Researcher: The target is large ribosomal subunit protein uL23: MAPKAKKEAPAPPKAEAKAKALKAKKAVLKGVHSHKKKEDPRNKLDHYAIIKFPLTTESAVKKIEDNNTLVFIVDVKASKHQIKQAVKKLYDIDVAKVNTLIRPDREKKACVRLAPDYNALDVANKTGII

The starting minibinder is: EFEMKRRRYRRYYERTDDRMFRMKFRRFLRAVRDYEMYERLARSSSDRRYYRRLARNSSLEALKLALRMKLAIQEAQ

Predicted complex (target, then binder):
């Protein structure tokens, strides 16, 4: 039996790789996913689903170079805390600060400043952004 | 290592007539060459810390140029 977690988007969590799985989050439940049902899953976005893709616009490139900051397009419903946790888990780094902005095209942009002991250029290189 | 980036951007370098991109690619190659040189010096010199710092600086320069080349290709498409 699979455990269930909190709320979740329609796409079967999340675990799109389709070896499919559900997911749970804090708890343990065997995985701590609460979902298979569409029961208000929006409060608990899958870490993988929160971060959509990195930006490499001119302004994003300047932030990587100058401000130790990576820029992502993220799920519009994701909170700063959720974004921080998703980035920490997905890229195995520490995050100092997250600023978000909803763009005119209704996408949420997250500027994720890394902790001082991490370098955004190095992380971008390791994660394939560069 | 910078090998994959050299191959990727060399292919574009061979197709483009964008002078700014071509300049960035040549500077990228120089930065990578300097990085490799300083890494060797750091291993064979008593000034290991000094050459590691120079290698680090060259590596960051190469990464900045690679990021800028990626942006330039993206904007051209």
């Amino acid at each position: 039996m699979a455990p269930k977690a909190k709320k979740e988007a329609p796409a079967p969590p999340k675990a799109e790789a389709k070896a499919k799985a559900l997911k749970a989050k804090k708890a343990v439940l065997k995985g701590v996913h609460s979902h298979k049902k569409k029961e208000d899953p929006r409060n608990k976005l899958d870490h993988y689903a929160i971060i959509k893709f990195p930006l490499t616009t001119e302004s994003a490139v300047k932030k990587i170079e100058d401000n130790n900051t990576l820029v992502f397009i993220v799920d519009v419903k994701a909170s700063k805390h959720q974004i921080k946790q998703a980035v920490k888990k997905l890229y195995d780094i520490d995050v100092a600060k997250v600023n978000t902005l909803i763009r005119p095209d209704r996408e949420k942009k997250a500027c994720v400043r890394l902790a001082p002991d991490y370098n955004a250029l190095d992380v971008a290189n390791k994660t394939g952004i560069i | 290592e910078f090998e994959m980036k050299r191959r990727r951007y060399r292919r574009y370098y061979e197709r483009t007539d964008d002078r700014m991109f071509r300049m960035k690619f040549r500077r990228f190659l120089r930065a990578v060459r300097d990085y490799e040189m300083y890494e060797r010096l750091a291993r064979s010199s008593s000034d290991r810390r000094y050459y590691r710092r120079l290698a680090r600086n060259s590596s960051l320069e190469a990464l900045k140029l690679a990021l800028r080349m990626k942006l330039a290709i993206q904007e051209a498409q």

Where do they meet?

Modeller: The binder's third helix lies across a target patch formed by Val61, Ile64, Leu121 and Ile130, bordered by acidic Glu58, Glu65 and Asp122. Its first helix reaches the target's Asn125 and Ile130. All structures and outcomes here come from computer prediction, with nothing measured experimentally. Substituted residues are always the binder's, and the partners they touch are the target's.

Researcher: What about asparagine in place of both Leu60, which rests on Leu121, and Lys70, which contacts Ile129 and Ile130 and hydrogen-bonds to Ile129's backbone?

Modeller: The predicted effect is positive, and this becomes the baseline. Asn60 keeps Leu121 and adds a hydrogen bond to Asn119, perhaps outweighing the losses: Asn70 only grazes the isoleucines, and binder Leu71 leaves Val61.

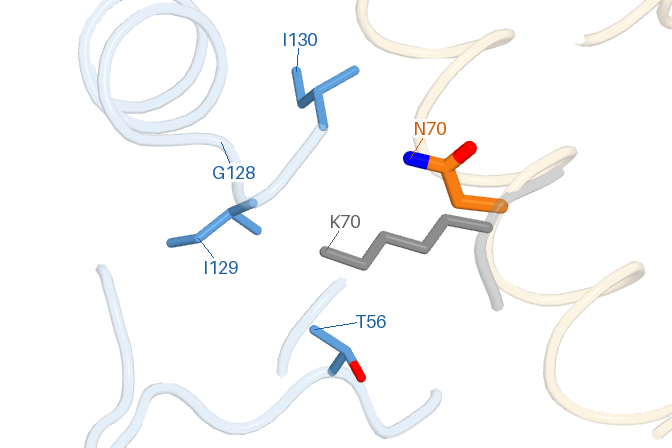
Asparagine in place of Lys70 near Ile129 and Ile130, with the old side chain gray, the new orange and target residues blue. The close-ups each come from a single predicted structure, whose polar contacts are dashed; the text counts only contacts that most of the models share.

Researcher: And leucine in place of Tyr9, which brushes Ile130, with tyrosine in place of Lys24, which has no stable partner?

Modeller: It is a far poorer predicted binder, with no reliable placement on the target. Such sparse contacts don't explain why.

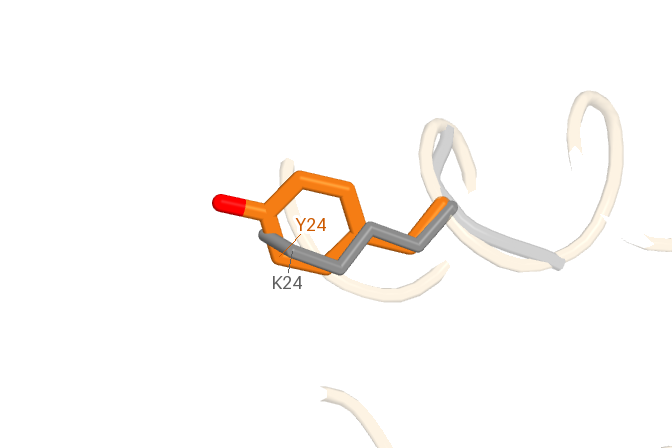
Tyrosine in place of Lys24, with no target residue nearby.

Researcher: Lys5 hydrogen-bonds to Asn125 and touches Ile130, Leu63 contacts both plus Leu121, and Ala66 skims Ile130. What if they become phenylalanine, methionine and glycine, respectively?

Modeller: That is predicted to diminish binding greatly, leaving the arrangement uncertain. Phenylalanine cannot make lysine's hydrogen bond, and glycine may loosen the helix.

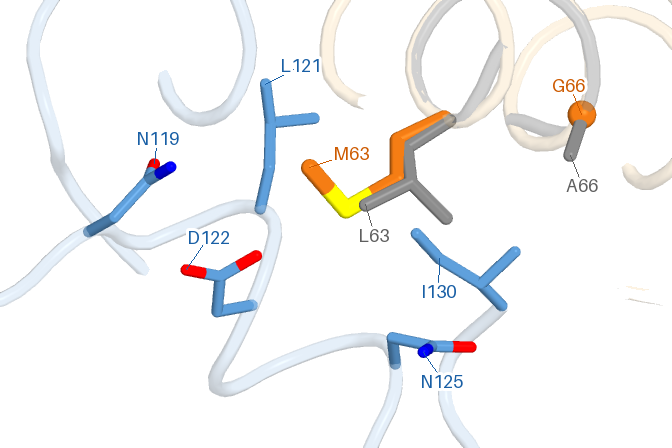
Methionine and glycine in place of Leu63 and Ala66, near Leu121, Asn125 and Ile130.

Researcher: Consider methionine in place of Arg56, Asp122's salt-bridge partner, and isoleucine in place of Leu63, on the hydrophobic patch.

Modeller: The predicted effect is strongly negative, and no dependable complex emerges. Methionine lacks the charge, while isoleucine's branching near the backbone may fit badly.

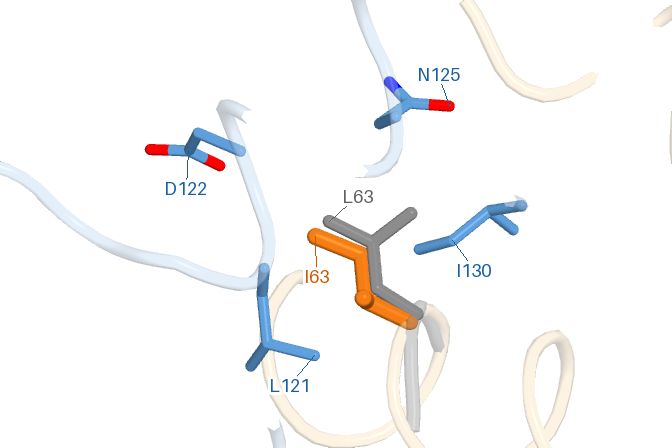
Isoleucine in place of Leu63, near Leu121, Asn125 and Ile130.

Researcher: Leu67 nestles against Val61, Ile64 and Ile130, Leu71 touches Glu58, and Gln74 hydrogen-bonds to Thr56. How do lysine, arginine and glutamate fare there, respectively?

Modeller: They make a much poorer predicted binder, without a settled position. Burying lysine's charge among hydrophobic side chains is a plausible cause, though nothing isolates it.

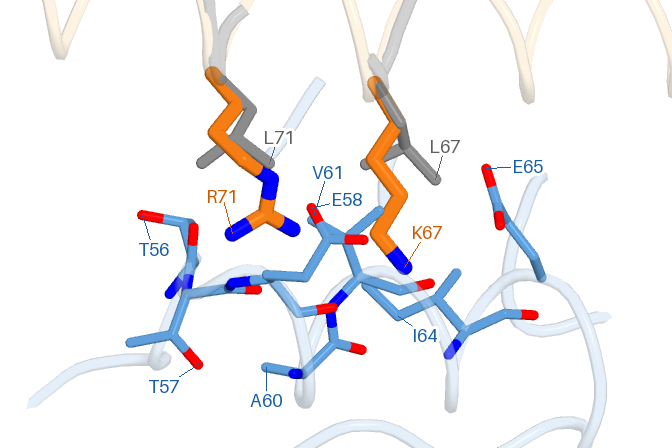
Lysine and arginine in place of Leu67 and Leu71, near target Glu58, Val61 and Ile64.

Researcher: What about serine in place of Asp18 and Arg48, and arginine in place of binder Glu61? None has a steady partner.

Modeller: The predicted effect is neutral, so the baseline stays. The new residues also make no lasting contact, which probably explains the tolerance.

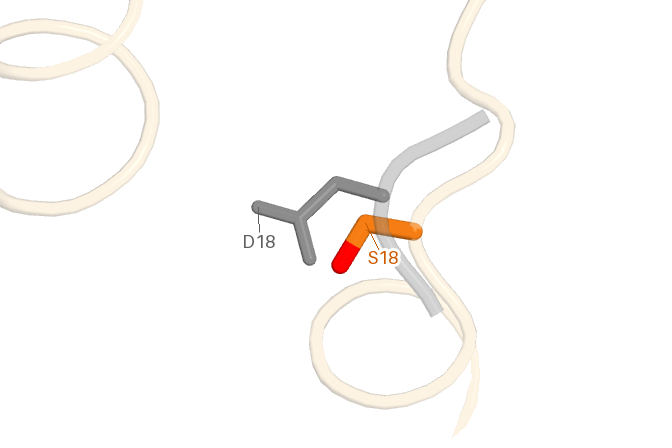
Serine in place of Asp18, with no target residue nearby.

Researcher: Arg68 forms salt bridges with Glu58 and Glu65 and leans on Val61. Suppose histidine replaces it, with isoleucine in place of Tyr9 and tryptophan in place of Asn70, both light contacts.

Modeller: This is predicted to diminish binding sharply, and the binder cannot be placed reliably. Histidine, short and mostly uncharged, is unlikely to bridge both glutamates.

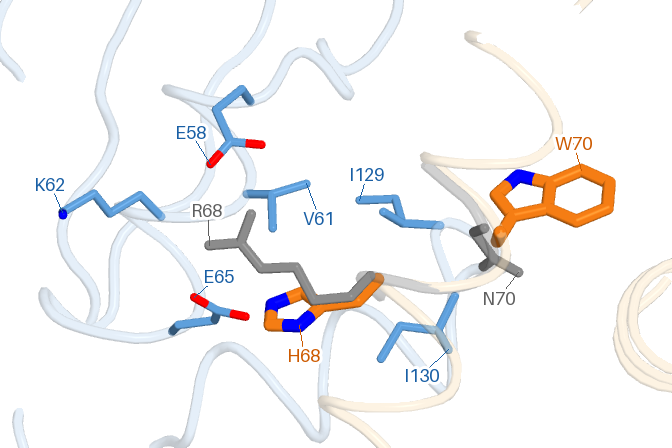
Histidine and tryptophan in place of Arg68 and Asn70, near Glu58, Glu65 and Ile130.

Researcher: And valine in place of Tyr9 beside Ile130, with histidine and leucine in place of the salt-bridging Arg56 and Arg68?

Modeller: The predicted effect is heavily negative, with no trustworthy geometry. Losing the positive partners of three target acids could account for it.

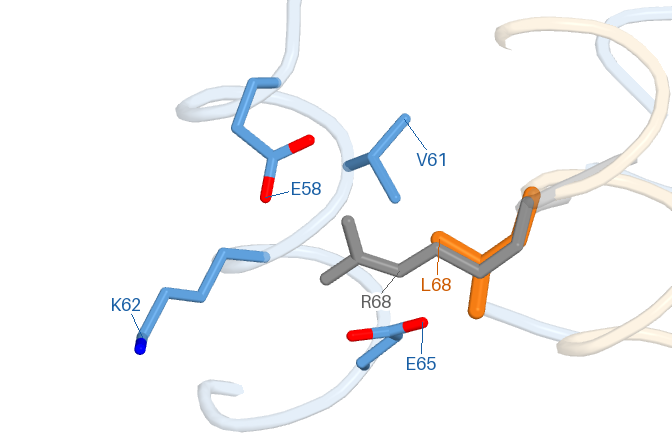
Leucine in place of Arg68, near Glu58, Val61 and Glu65.

Researcher: Take phenylalanine in place of Lys5, leucine in place of Arg56 and isoleucine in place of Asn70, which meet Asn125, Asp122 and, faintly, Ile130.

Modeller: That design is a far poorer predicted binder and finds no clear orientation. Added hydrophobicity apparently cannot replace the hydrogen bond and salt bridge.

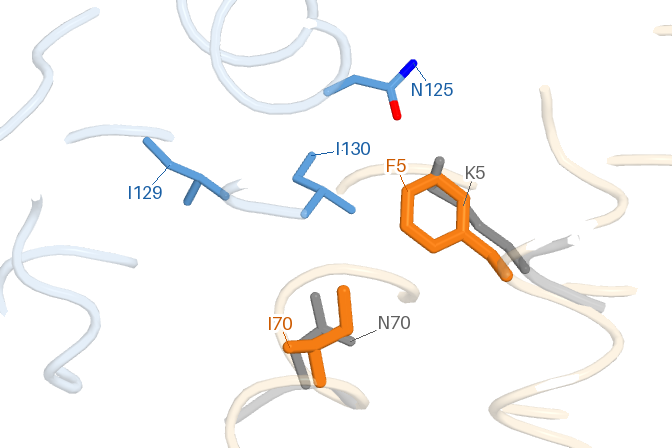
Phenylalanine and isoleucine in place of Lys5 and Asn70, near Asn125, Ile129 and Ile130.

Researcher: What of arginine in place of Met4, leucine in place of Tyr35 and lysine in place of Glu75? None holds a steady contact in the baseline.

Modeller: Together they are predicted to boost binding and are carried forward. The binder shifts, and Lys75 forms a salt bridge with Glu58. The other two remain unpartnered, so that charge pair is the likeliest contributor.

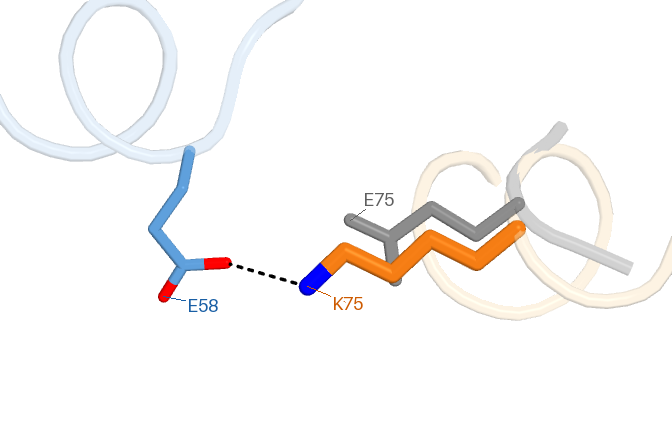
Lysine in place of Glu75, beside Glu58.

Researcher: Suppose we have leucine in place of Arg8, which grazes Ile130, and glutamine in place of both Arg56, at Asp122, and Leu67, on the hydrophobic patch.

Modeller: The predicted effect is severely negative, and the complex is unresolved. Glutamine probably suits neither site, being uncharged beside the acid and polar within the patch.

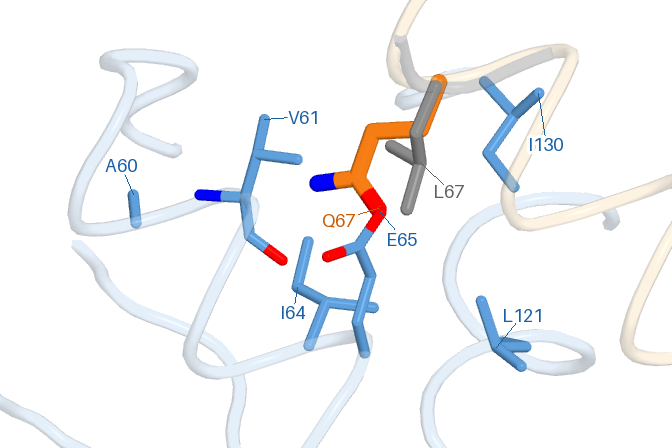
Glutamine in place of Leu67, near target Val61, Ile64 and Ile130.

Researcher: How about tyrosine in place of Lys5 at Asn125, glutamine in place of Asn70 near Ile129, and phenylalanine in place of Leu71 at Glu58?

Modeller: These are predicted to diminish binding greatly, with no credible placement. Either ring might crowd the interface, but the cause is unclear.

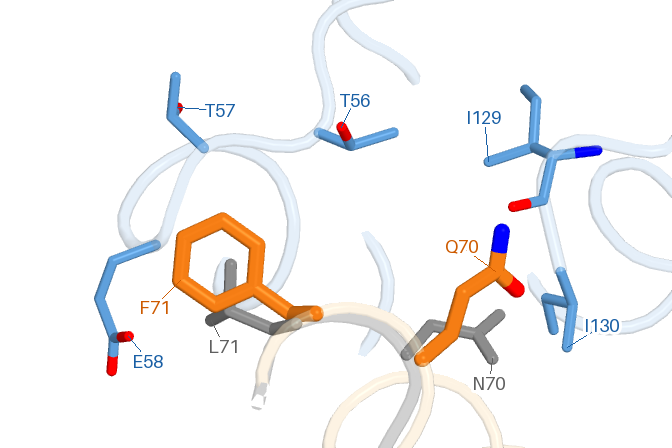
Phenylalanine and glutamine in place of Leu71 and Asn70, near Thr57, Glu58 and Ile129.

Researcher: Leu67 fills the patch, Gln74 bonds to Thr56 and Lys75 pairs with Glu58. What if they become phenylalanine, arginine and leucine, respectively?

Modeller: The result is a much poorer predicted binder whose position is uncertain. Leucine cannot keep the salt bridge, and phenylalanine, although hydrophobic, may be too bulky.

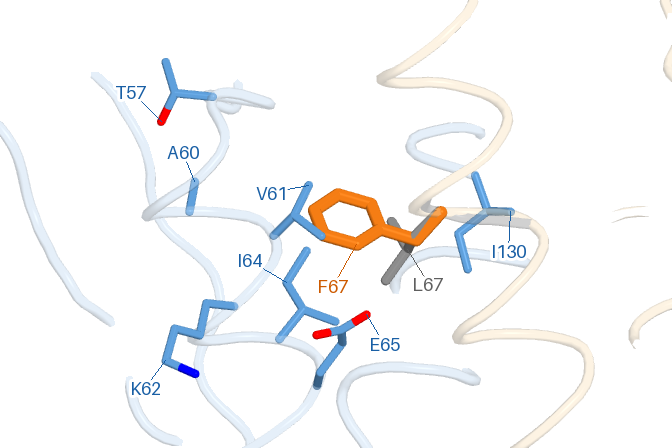
Phenylalanine in place of Leu67, near target Val61, Ile64 and Ile130.

Researcher: And isoleucine in place of Lys64, which lies against Glu65 and Leu121, with methionine in place of Arg68, which bridges the glutamates?

Modeller: The predicted effect is strongly negative, with no convincing fit. Both substitutions remove positive charge beside Glu65, possibly leaving it buried without a partner.

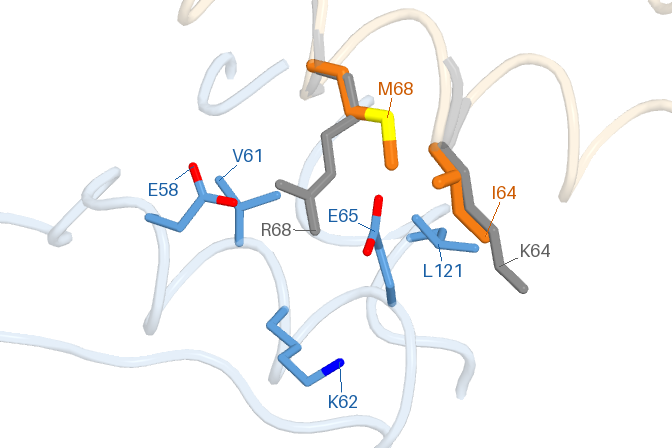
Isoleucine and methionine in place of Lys64 and Arg68, near Glu58, Glu65 and Leu121.

Researcher: Consider threonine in place of Tyr9, by Ile130, with methionine in place of Leu71 and arginine in place of Lys75, both at Glu58.

Modeller: It is a far poorer predicted binder, lacking a reliable orientation. Charge is preserved, and the contacts offer little explanation. Every design replacing Tyr9 fares badly, though always alongside other substitutions.

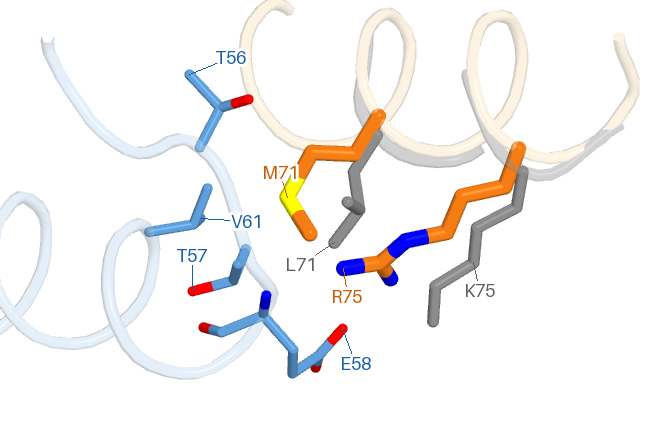
Methionine and arginine in place of Leu71 and Lys75, near Thr57, Glu58 and Val61.

Researcher: What about glutamine in place of Lys5, which touches Asn125 and Ile130, and histidine in place of Asn70, which skims Ile129 and Ile130?

Modeller: The pair is predicted to diminish binding substantially. The binder moves, and His70 settles against Thr56 and Ile130. Gln5 keeps the Asn125 hydrogen bond, but it and Leu63 both lose Ile130, suggesting that this packing matters.

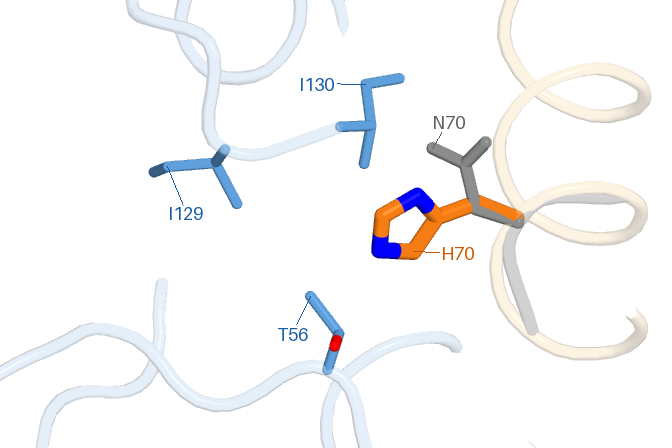
Histidine in place of Asn70, near Thr56, Ile129 and Ile130.

Researcher: And arginine in place of Asn57, lysine in place of Ser59 and leucine in place of Ala72? Only Ser59 touches the target, faintly, at Asp122.

Modeller: This is a better predicted binder and becomes the baseline. The binder shifts, yet Lys59 merely brushes Asp122 and the others stay unpartnered. Contacts don't explain the gain, though extra positive charge near an acidic surface may help.

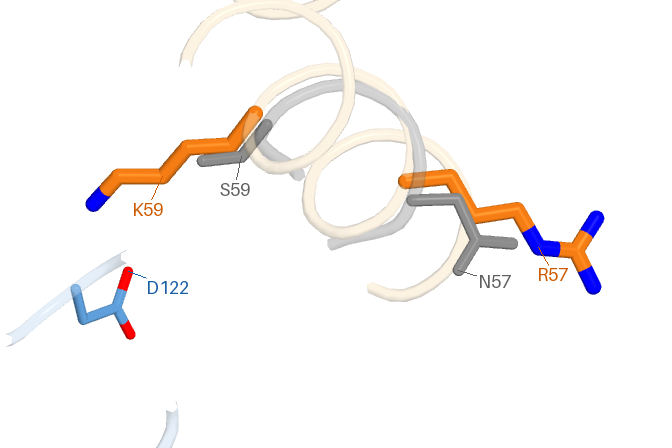
Lysine and arginine in place of Ser59 and Asn57, with Asp122.

Researcher: Suppose we have lysine in place of Arg56, Asp122's partner, and leucine in place of Asn60, which meets Asn119 and Leu121.

Modeller: The predicted effect is negative. Lys56 retains the salt bridge and Leu60 still touches Leu121, but the Asn119 hydrogen bond disappears and binder Lys64 leaves Glu65. That supports a role for Asn60 without isolating it.

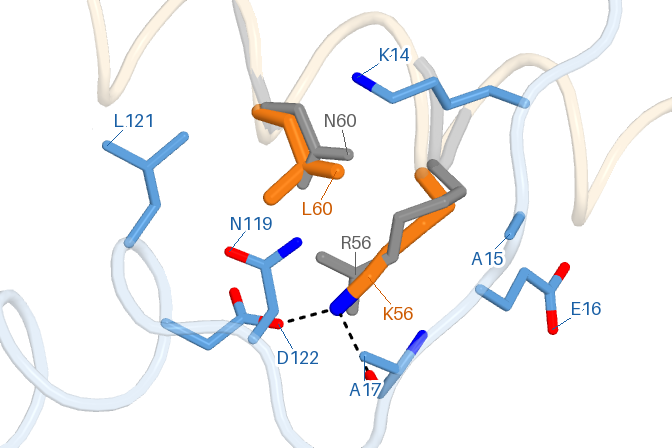
Leucine and lysine in place of Asn60 and Arg56, near Asn119, Leu121 and Asp122.

Researcher: What of tyrosine in place of Asn60 at Asn119, lysine in place of Asn70 near Ile129, and glutamate in place of Lys75 at Glu58?

Modeller: They are predicted to diminish binding greatly. Tyr60 rests on Asn119 and Leu121 and hydrogen-bonds to Asp122, while Lys70 regains Ile129's backbone. However, binder Arg56 loses Asp122, binder Lys64 loses Glu65, and Glu75 faces the like-charged Glu58. The disrupted charge pairing probably outweighs the gains.

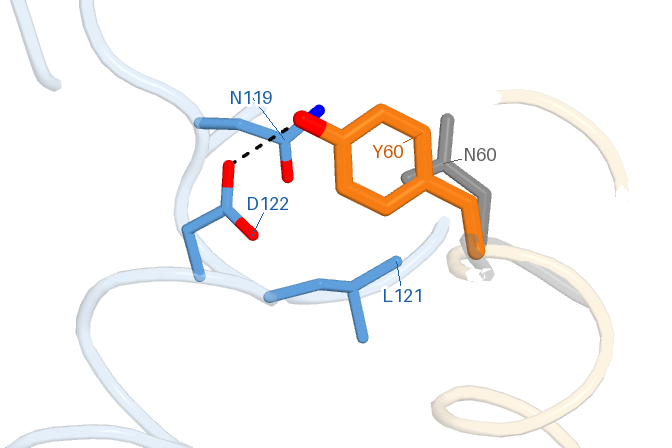
Tyrosine in place of Asn60, near Asn119, Leu121 and Asp122.

Researcher: Which design is best overall?

Modeller: The one carrying Arg4, Leu35, Arg57, Lys59, Asn60, Asn70, Leu72 and Lys75. It is a far better predicted binder than the start, with a confidently modelled interface: EFERKRRRYRRYYERTDDRMFRMKFRRFLRAVRDLEMYERLARSSSDRRYYRRLARRSKNEALKLALRMNLLIQKAQ

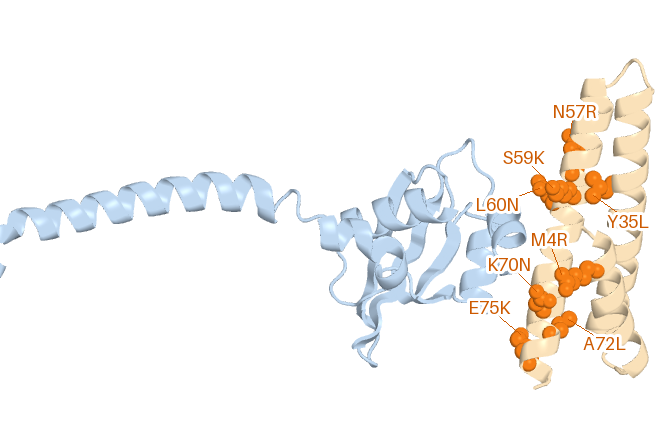
The final complex, with the target pale blue, the binder pale orange and substituted side chains as orange spheres.

Researcher: So what does this target want?

Modeller: The predictions favor a leucine core: binder Leu63, Leu67 and Leu71 covering target Val61, Ile64, Leu121 and Ile130. Around it they favor positive side chains, with Arg56 at Asp122, Lys64 at Glu65, Arg68 between Glu58 and Glu65, and Lys75 at Glu58. Binder Lys5, Asn60 and Gln74 supply hydrogen bonds to target Asn125, Asn119 and Thr56.

They disfavor polar, charged or aromatic replacements in the core, removing those positive charges, and placing an acid beside Glu58. Tyr9 and Asn70 also seem best retained despite their light contacts. Since the substitutions come in groups, each position's individual importance remains an inference.